Redesigning a minibinder against aminoglycoside phosphotransferase

The target was an aminoglycoside phosphotransferase from Caudoviricetes.

Target sequence: MMARTLQDVEDARRRVNRIVNGWEAHYQHHLATTLLQRAKHTITNGGTHVVLSRKYQQILRDIDSLIDLADTRLKQHENNNQ

Starting binder: PSPEEALRRLKEAASRLRDPAIRRTANNLVDNVVEAFAEGPPDKAVVNAIVDLAVILRFLAPLDDEEDEEEDD

Modelled complex:
Amino acid sequence: MMARTLQDVEDARRRVNRIVNGWEAHYQHHLATTLLQRAKHTITNGGTHVVLSRKYQQILRDIDSLIDLADTRLKQHENNNQ
Amino acid sequence: PSPEEALRRLKEAASRLRDPAIRRTANNLVDNVVEAFAEGPPDKAVVNAIVDLAVILRFLAPLDDEEDEEEDD
């Protein structure tokens, strides 16, 4: 314990913090994508005029794009995390 | 919340995004919501969904930028 260098202690703390932050980011990403899917469902069920509206269809596509981007960023974060 | 308040919250959340591709997509979303609301008043469920989106965008904003930029200054 005190025989370990300060560098070893700081390295261990950084590793633990990286693991904890990785799990929290993964949880927040999963929560965000789940809520985005539910928001899409709510908008789609807003009525026939919403389904046929060009603007609302673009909104739904933008939500899909956000989901895809969040998934891509999470995968990149996992791959880059040495 | 009113349609105007929901849109204001969405615009604010989008403005805090830092990832270029995510920010561009969110700004496009905001523009489409503005146009959709201009076509006619949204029902309450849609307004609530837009408020939820504003909250969700705030979850996306701080992914890896904790303390990178002195918070929000």
């Amino acid at each position: 314990m005190m025989a370990r260098t300060l560098q070893d202690v700081e390295d261990a703390r950084r590793r633990v913090n990286r693991i904890v932050n990785g799990w929290e980011a993964h949880y927040q990403h999963h929560l965000a994508t789940t809520l985005l899917q539910r928001a899409k469902h709510t908008i789609t069920n807003g009525g026939t005029h919403v389904v046929l509206s060009r603007k609302y269809q673009q909104i739904l596509r933008d939500i899909d794009s956000l989901i895809d981007l969040a998934d891509t960023r999470l995968k990149q974060h996992e791959n880059n995390n040495q | 919340p009113s349609p105007e308040e929901a849109l204001r919250r969405l615009k604010e959340a989008a403005s805090r995004l830092r990832d270029p591709a995510i920010r561009r997509t969110a700004n496009n979303l905001v523009d489409n919501v503005v146009e959709a609301f201009a076509e006619g008043p949204p029902d309450k469920a849609v307004v609530n969904a837009i408020v939820d989106l504003a909250v969700i965008l705030r979850f996306l904003a701080p992914l890896d930028d904790e303390e990178d930029e002195e918070e929000d200054d």

All structures were predicted, and every verdict on binding was computed from their interfaces rather than measured.

Round 1. With T25Y, L53M and F59Y, the binder was predicted to bind far worse than the starting design, our template. T25 had rested against target D62 and L66, L53 against target A39 and I63, and F59 against target L31 and L35. Bulkier side chains may have crowded these sites, but the variant could not be placed reliably.

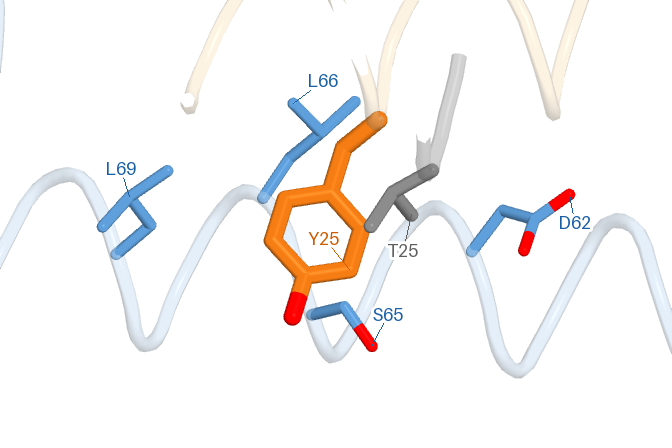
T25Y near target D62, S65, L66 and L69, with the old side chain gray, the new one orange and target residues blue. Only one of the repeated predictions is pictured each time, with dashes for its possible hydrogen bonds; the text counts only contacts that most of the models share.

Round 2. I56W and L60W left predicted binding about the same, and the template stayed. In the binder's third helix, W56 traded target L35 for L66 and hydrogen-bonded to the backbone of target A32. W60 lay against target A70 and R73, and binder D52 gained a salt bridge to target R38. The large rings fitted without a net benefit.

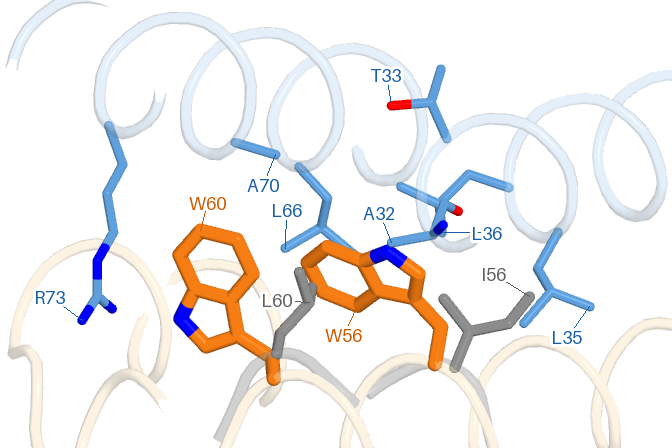
I56W and L60W beside target A32, L35, L36, L66, A70 and R73.

Round 3. A21L, E39A and F59I gave what was expected to be a weaker binder, so they were dropped. L21 still met target L69, while A39 lost a faint touch on target S53 and K55. I59 kept target L31 but exchanged L35 for Q28, perhaps a poorer match for a purely hydrophobic side chain.

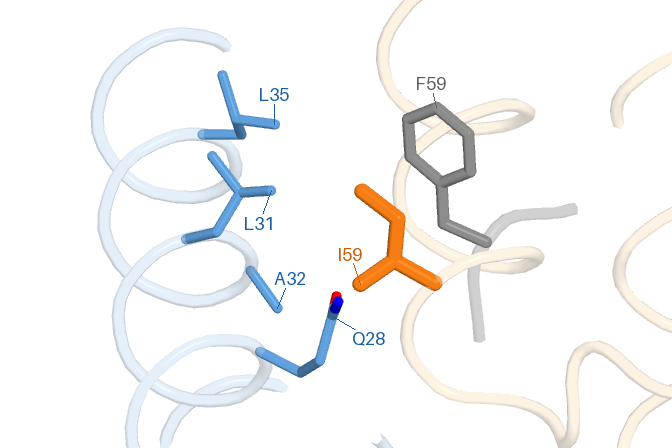
F59I among target Q28, L31, A32 and L35.

Round 4. The variant carrying T25I, N28S and N32I was predicted to bind far worse and was discarded. In the second helix, both asparagines had hydrogen-bonded to target D62, with T25 alongside. No trustworthy pose emerged, but stripping polar partners from that carboxylate was a plausible cause.

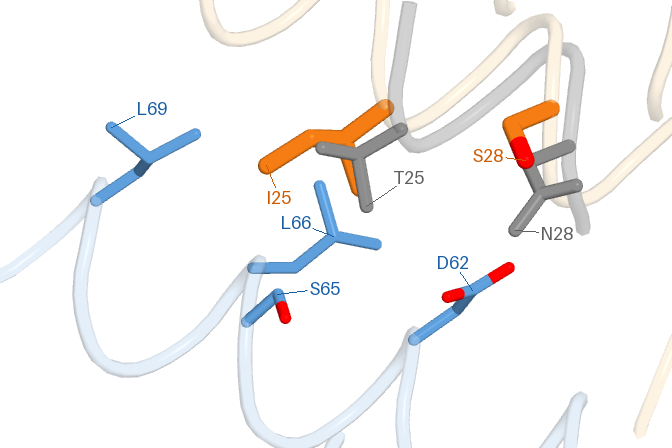
T25I and N28S near target D62, S65, L66 and L69.

Round 5. N28E with F37K was predicted to bind worse, leaving the template in place. Glutamate replaced a hydrogen-bond donor to target D62 with a like charge, and F37 had only grazed target Y56. Repulsion was possible, though the pose was too uncertain to tell.

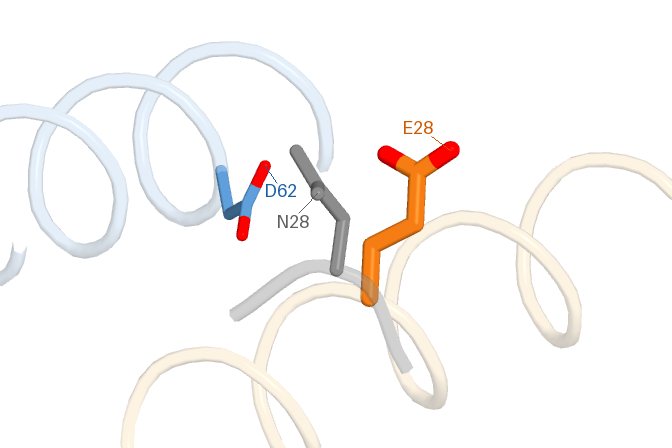
N28E next to target D62.

Round 6. D19S and E35I produced what was expected to be a much weaker binder, also set aside. Loop residue D19 had formed a salt bridge with target R73, and E35 had lain against target K55. Losing acids beside basic residues may have mattered, but no dependable complex was obtained.

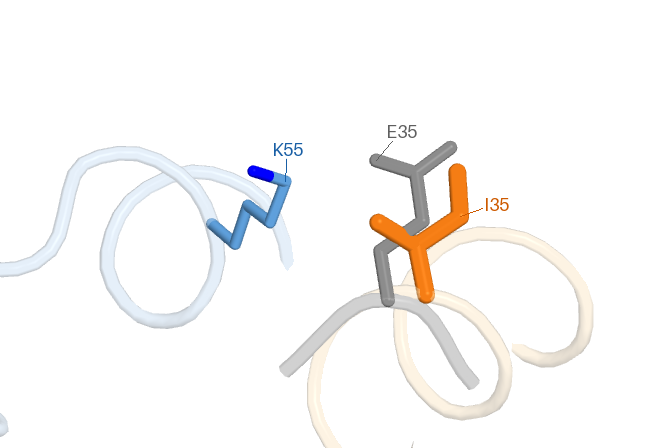
E35I next to target K55.

Round 7. For D19K and A36V, the prediction was far worse binding, and neither was kept. Lysine could have repelled target R73, and branched valine could have crowded target Y56, where alanine had fitted. An unresolved pose left both ideas open.

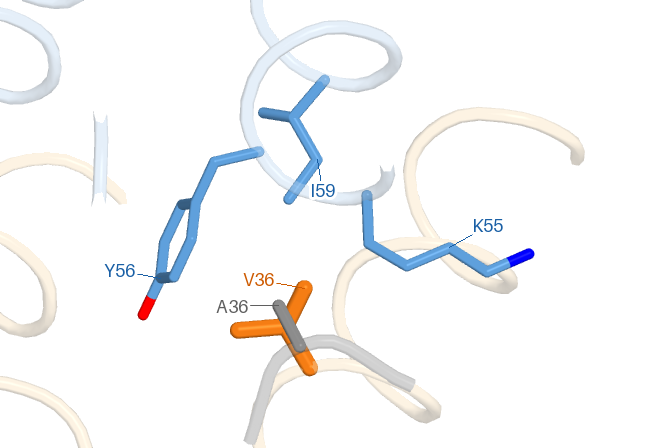
A36V near target K55, Y56 and I59.

Round 8. A26W, P62R and E66L were predicted to bind better, and this design became the template. W26 settled against target L66, which alanine had scarcely reached. Positions 62 and 66 had made no lasting contact; now R62 formed a salt bridge with target E24 and leaned on Q28, while binder L66 covered target N21, E24 and A25. The enlarged interface probably helped, though the three changes shared the credit.

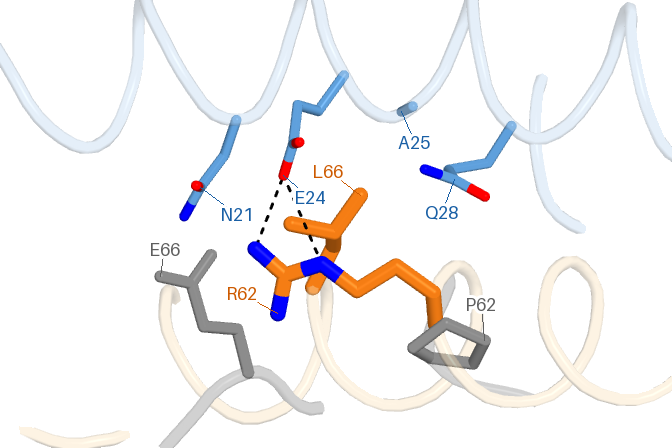
E66L and P62R by target N21, E24, A25 and Q28, with the old binder laid onto the new pose.

Round 9. With N32S and L53A, we had what was expected to be a far weaker binder, so the template stood. S32 still touched target I59 but lost the hydrogen bond to D62. A53 met target L36 in place of A39 and I63. Both side chains were apparently too short for their former jobs.

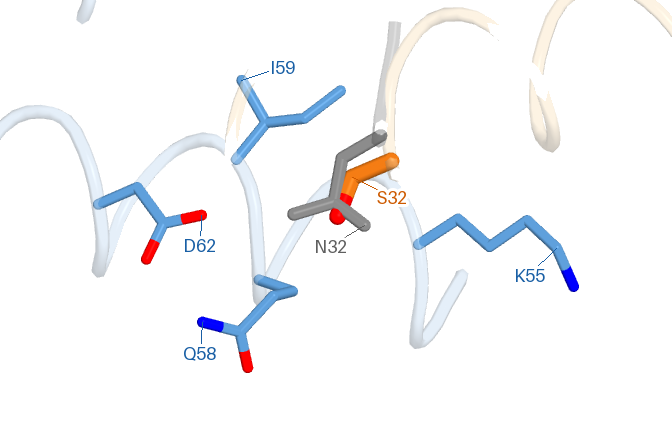
N32S near target K55, Q58, I59 and D62.

Round 10. D19N, P42V and L66E were predicted to bind worse and were not retained. N19 hardly reached target R73, and V42, like the proline, only brushed target Y56. E66 hydrogen-bonded to the backbone of target A25 but brought a negative charge close to target E24, a likely penalty.

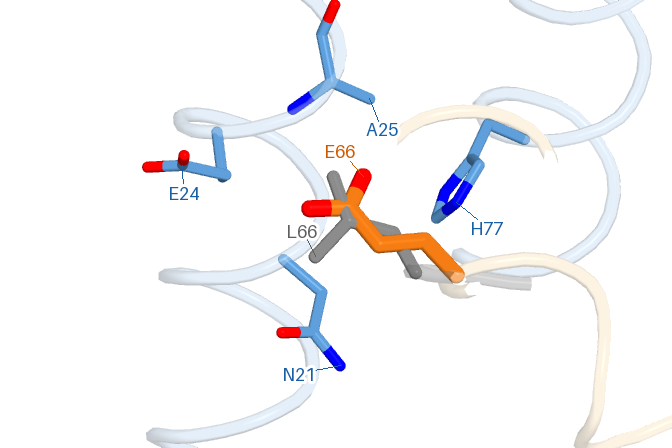
L66E near target N21, E24, A25 and H77.

Round 11. E35D, R62Q and E67D also made an expected weaker binder, and we kept the template. D35 preserved a salt bridge to target K55. D67 exchanged hydrogen bonds with target H77 and N80 for a salt bridge to R73. Neutral Q62 stayed against target Q28 but lost the pairing with E24, possibly part of the cost.

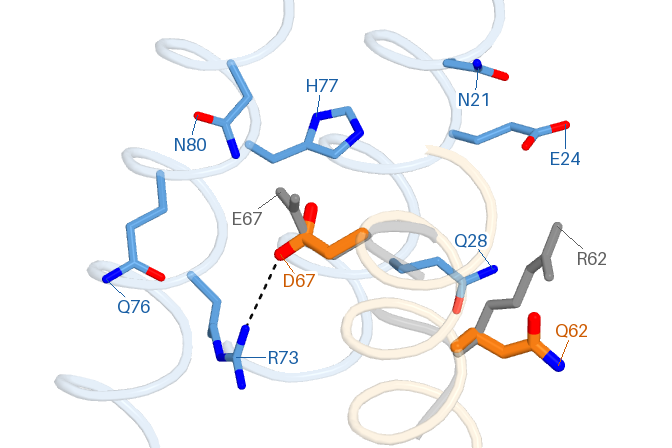
E67D and R62Q with target N21, E24, Q28, R73, H77 and N80.

Round 12. The pair A49S and R62K was predicted to bind worse and was left behind. Polar S49 retained target A39 and T42 but lost hydrophobic I43. K62 lay against target E24 and Q28 without a salt bridge, suggesting that positive charge alone could not replace arginine.

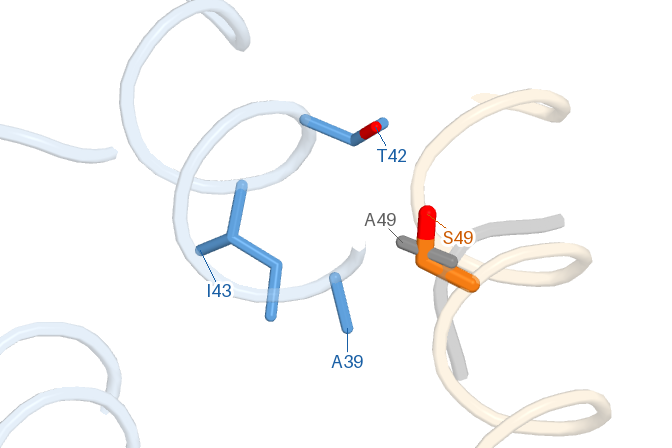
A49S facing target A39, T42 and I43.

Round 13. I22V, D43L and E67T made little difference to predicted binding and were not adopted. V22 kept target L69 but lost R73, and L43 rested on target G46. T67 hydrogen-bonded to the backbone of target R73 and touched Q76 and H77. Elsewhere, binder L53 slipped off target A39, so gains and losses may have cancelled.

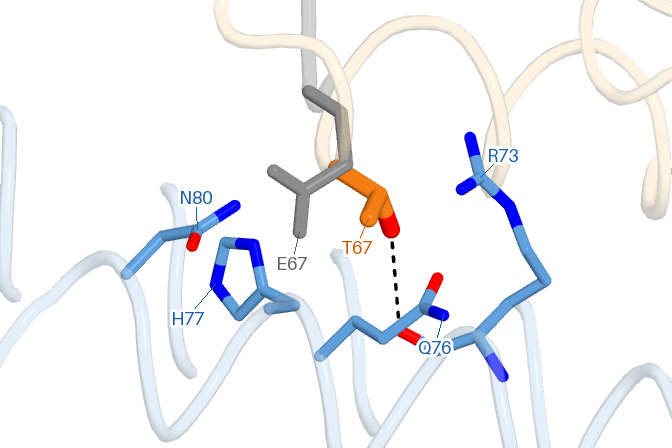
T67, replacing E67, beside target R73, Q76, H77 and N80.

Round 14. N28Y and L63S were predicted to bind far worse, and the template survived. N28 by then only skimmed target D62, whereas L63 sat against target A25 and R73. Losing that hydrophobic contact or adding a bulky ring could have been responsible; the pose was too doubtful to decide.

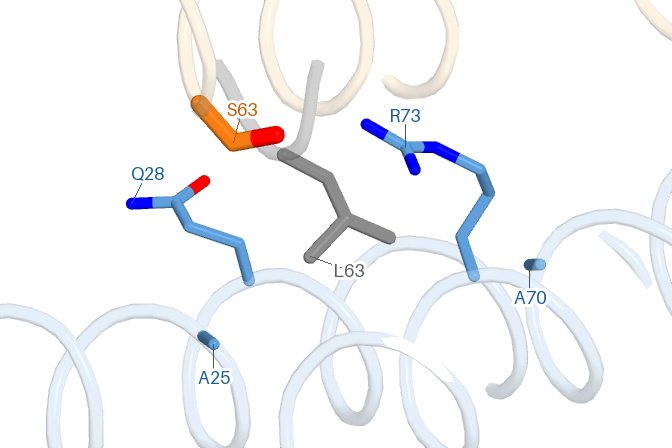
L63S near target A25, Q28, A70 and R73, with the variant laid onto the earlier design's pose.

Round 15. I56G and F59H gave what was expected to be a stronger binder, which became the template. Glycine gave up most of isoleucine's contact with target A32, L35 and L36. H59 left target L35 but kept L31 and A32, adding a hydrogen bond to Q28. Binder D52 now touched target L35 and formed a salt bridge with R38, and binder L53 reached target L36. Removing bulk perhaps let the helix reseat, but neither change was tested alone.

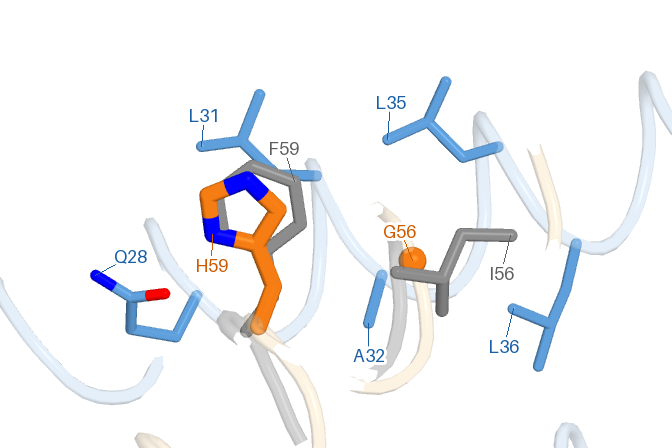
F59H and I56G facing target Q28, L31, A32, L35 and L36.

Round 16. With A21D, E67L and D73N, predicted binding was essentially level, so the template remained. D21 largely lost target L69, while L67, whose glutamate had only grazed target H77, lay against target R73, Q76 and H77. N73 stayed clear of the target, like the aspartate before it.

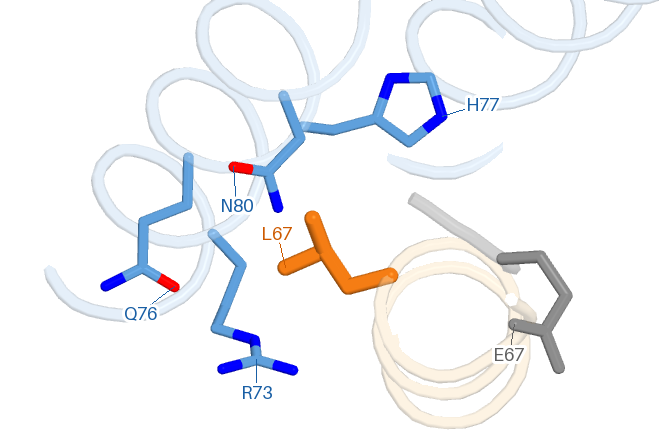
E67L beside target R73, Q76, H77 and N80.

Round 17. E70M and D73N left the binding prediction about unchanged and were not carried forward. In the binder's tail, M70 found target R18 where glutamate had made no stable contact, and N73 again found no partner. Contact this peripheral seemed to add little.

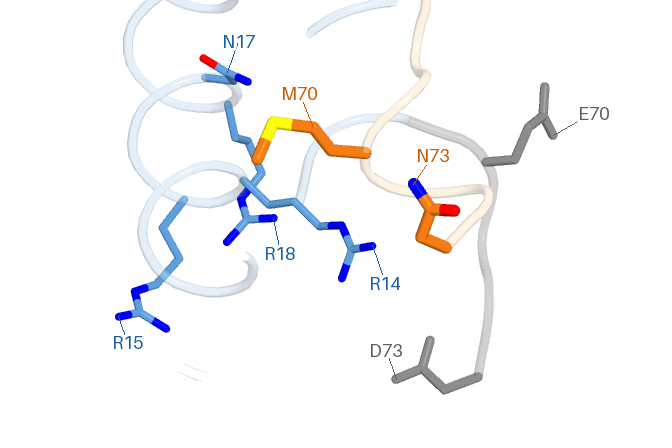
E70M and D73N with target R14, R15, N17 and R18, the old binder laid onto the new pose.

The best design came from round 15 and combined A26W, I56G, F59H, P62R and E66L. It was predicted to bind far better than the start, with a confidently modelled interface.

Final binder: PSPEEALRRLKEAASRLRDPAIRRTWNNLVDNVVEAFAEGPPDKAVVNAIVDLAVGLRHLARLDDLEDEEEDD

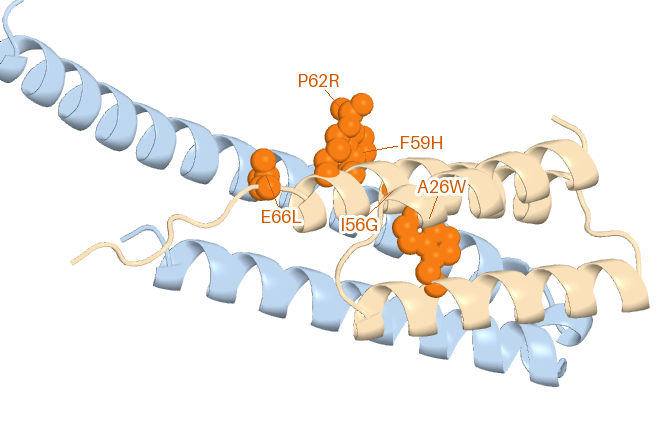
The whole final complex, target pale blue and binder pale orange, with side chains that differ from the start as orange spheres.

So what did this target want? Changes always came in groups, so preferences at single positions remained inferences. The predictions favored hydrophobic side chains along the target's helices: leucines at binder positions 29, 53, 57, 60 and 63 against target I59, L36, I63, L66 and A70, and another at 66 by target A25. Small alanines suited binder positions 36 and 49, facing target Y56 and I43.

Around that core, they favored matched polar groups: binder T25 and N32 by target D62, E35 by target K55, D52 by target R38, and H59 with R62 by target Q28. Glycine at 56 did well alongside H59. They disfavored shrinking binder L53 or L63, replacing N32 or R62, and placing acids near target E24 or D62. Every variant replacing binder D19 also fared worse, while extra tail contacts at 67 and 70 brought no clear predicted gain.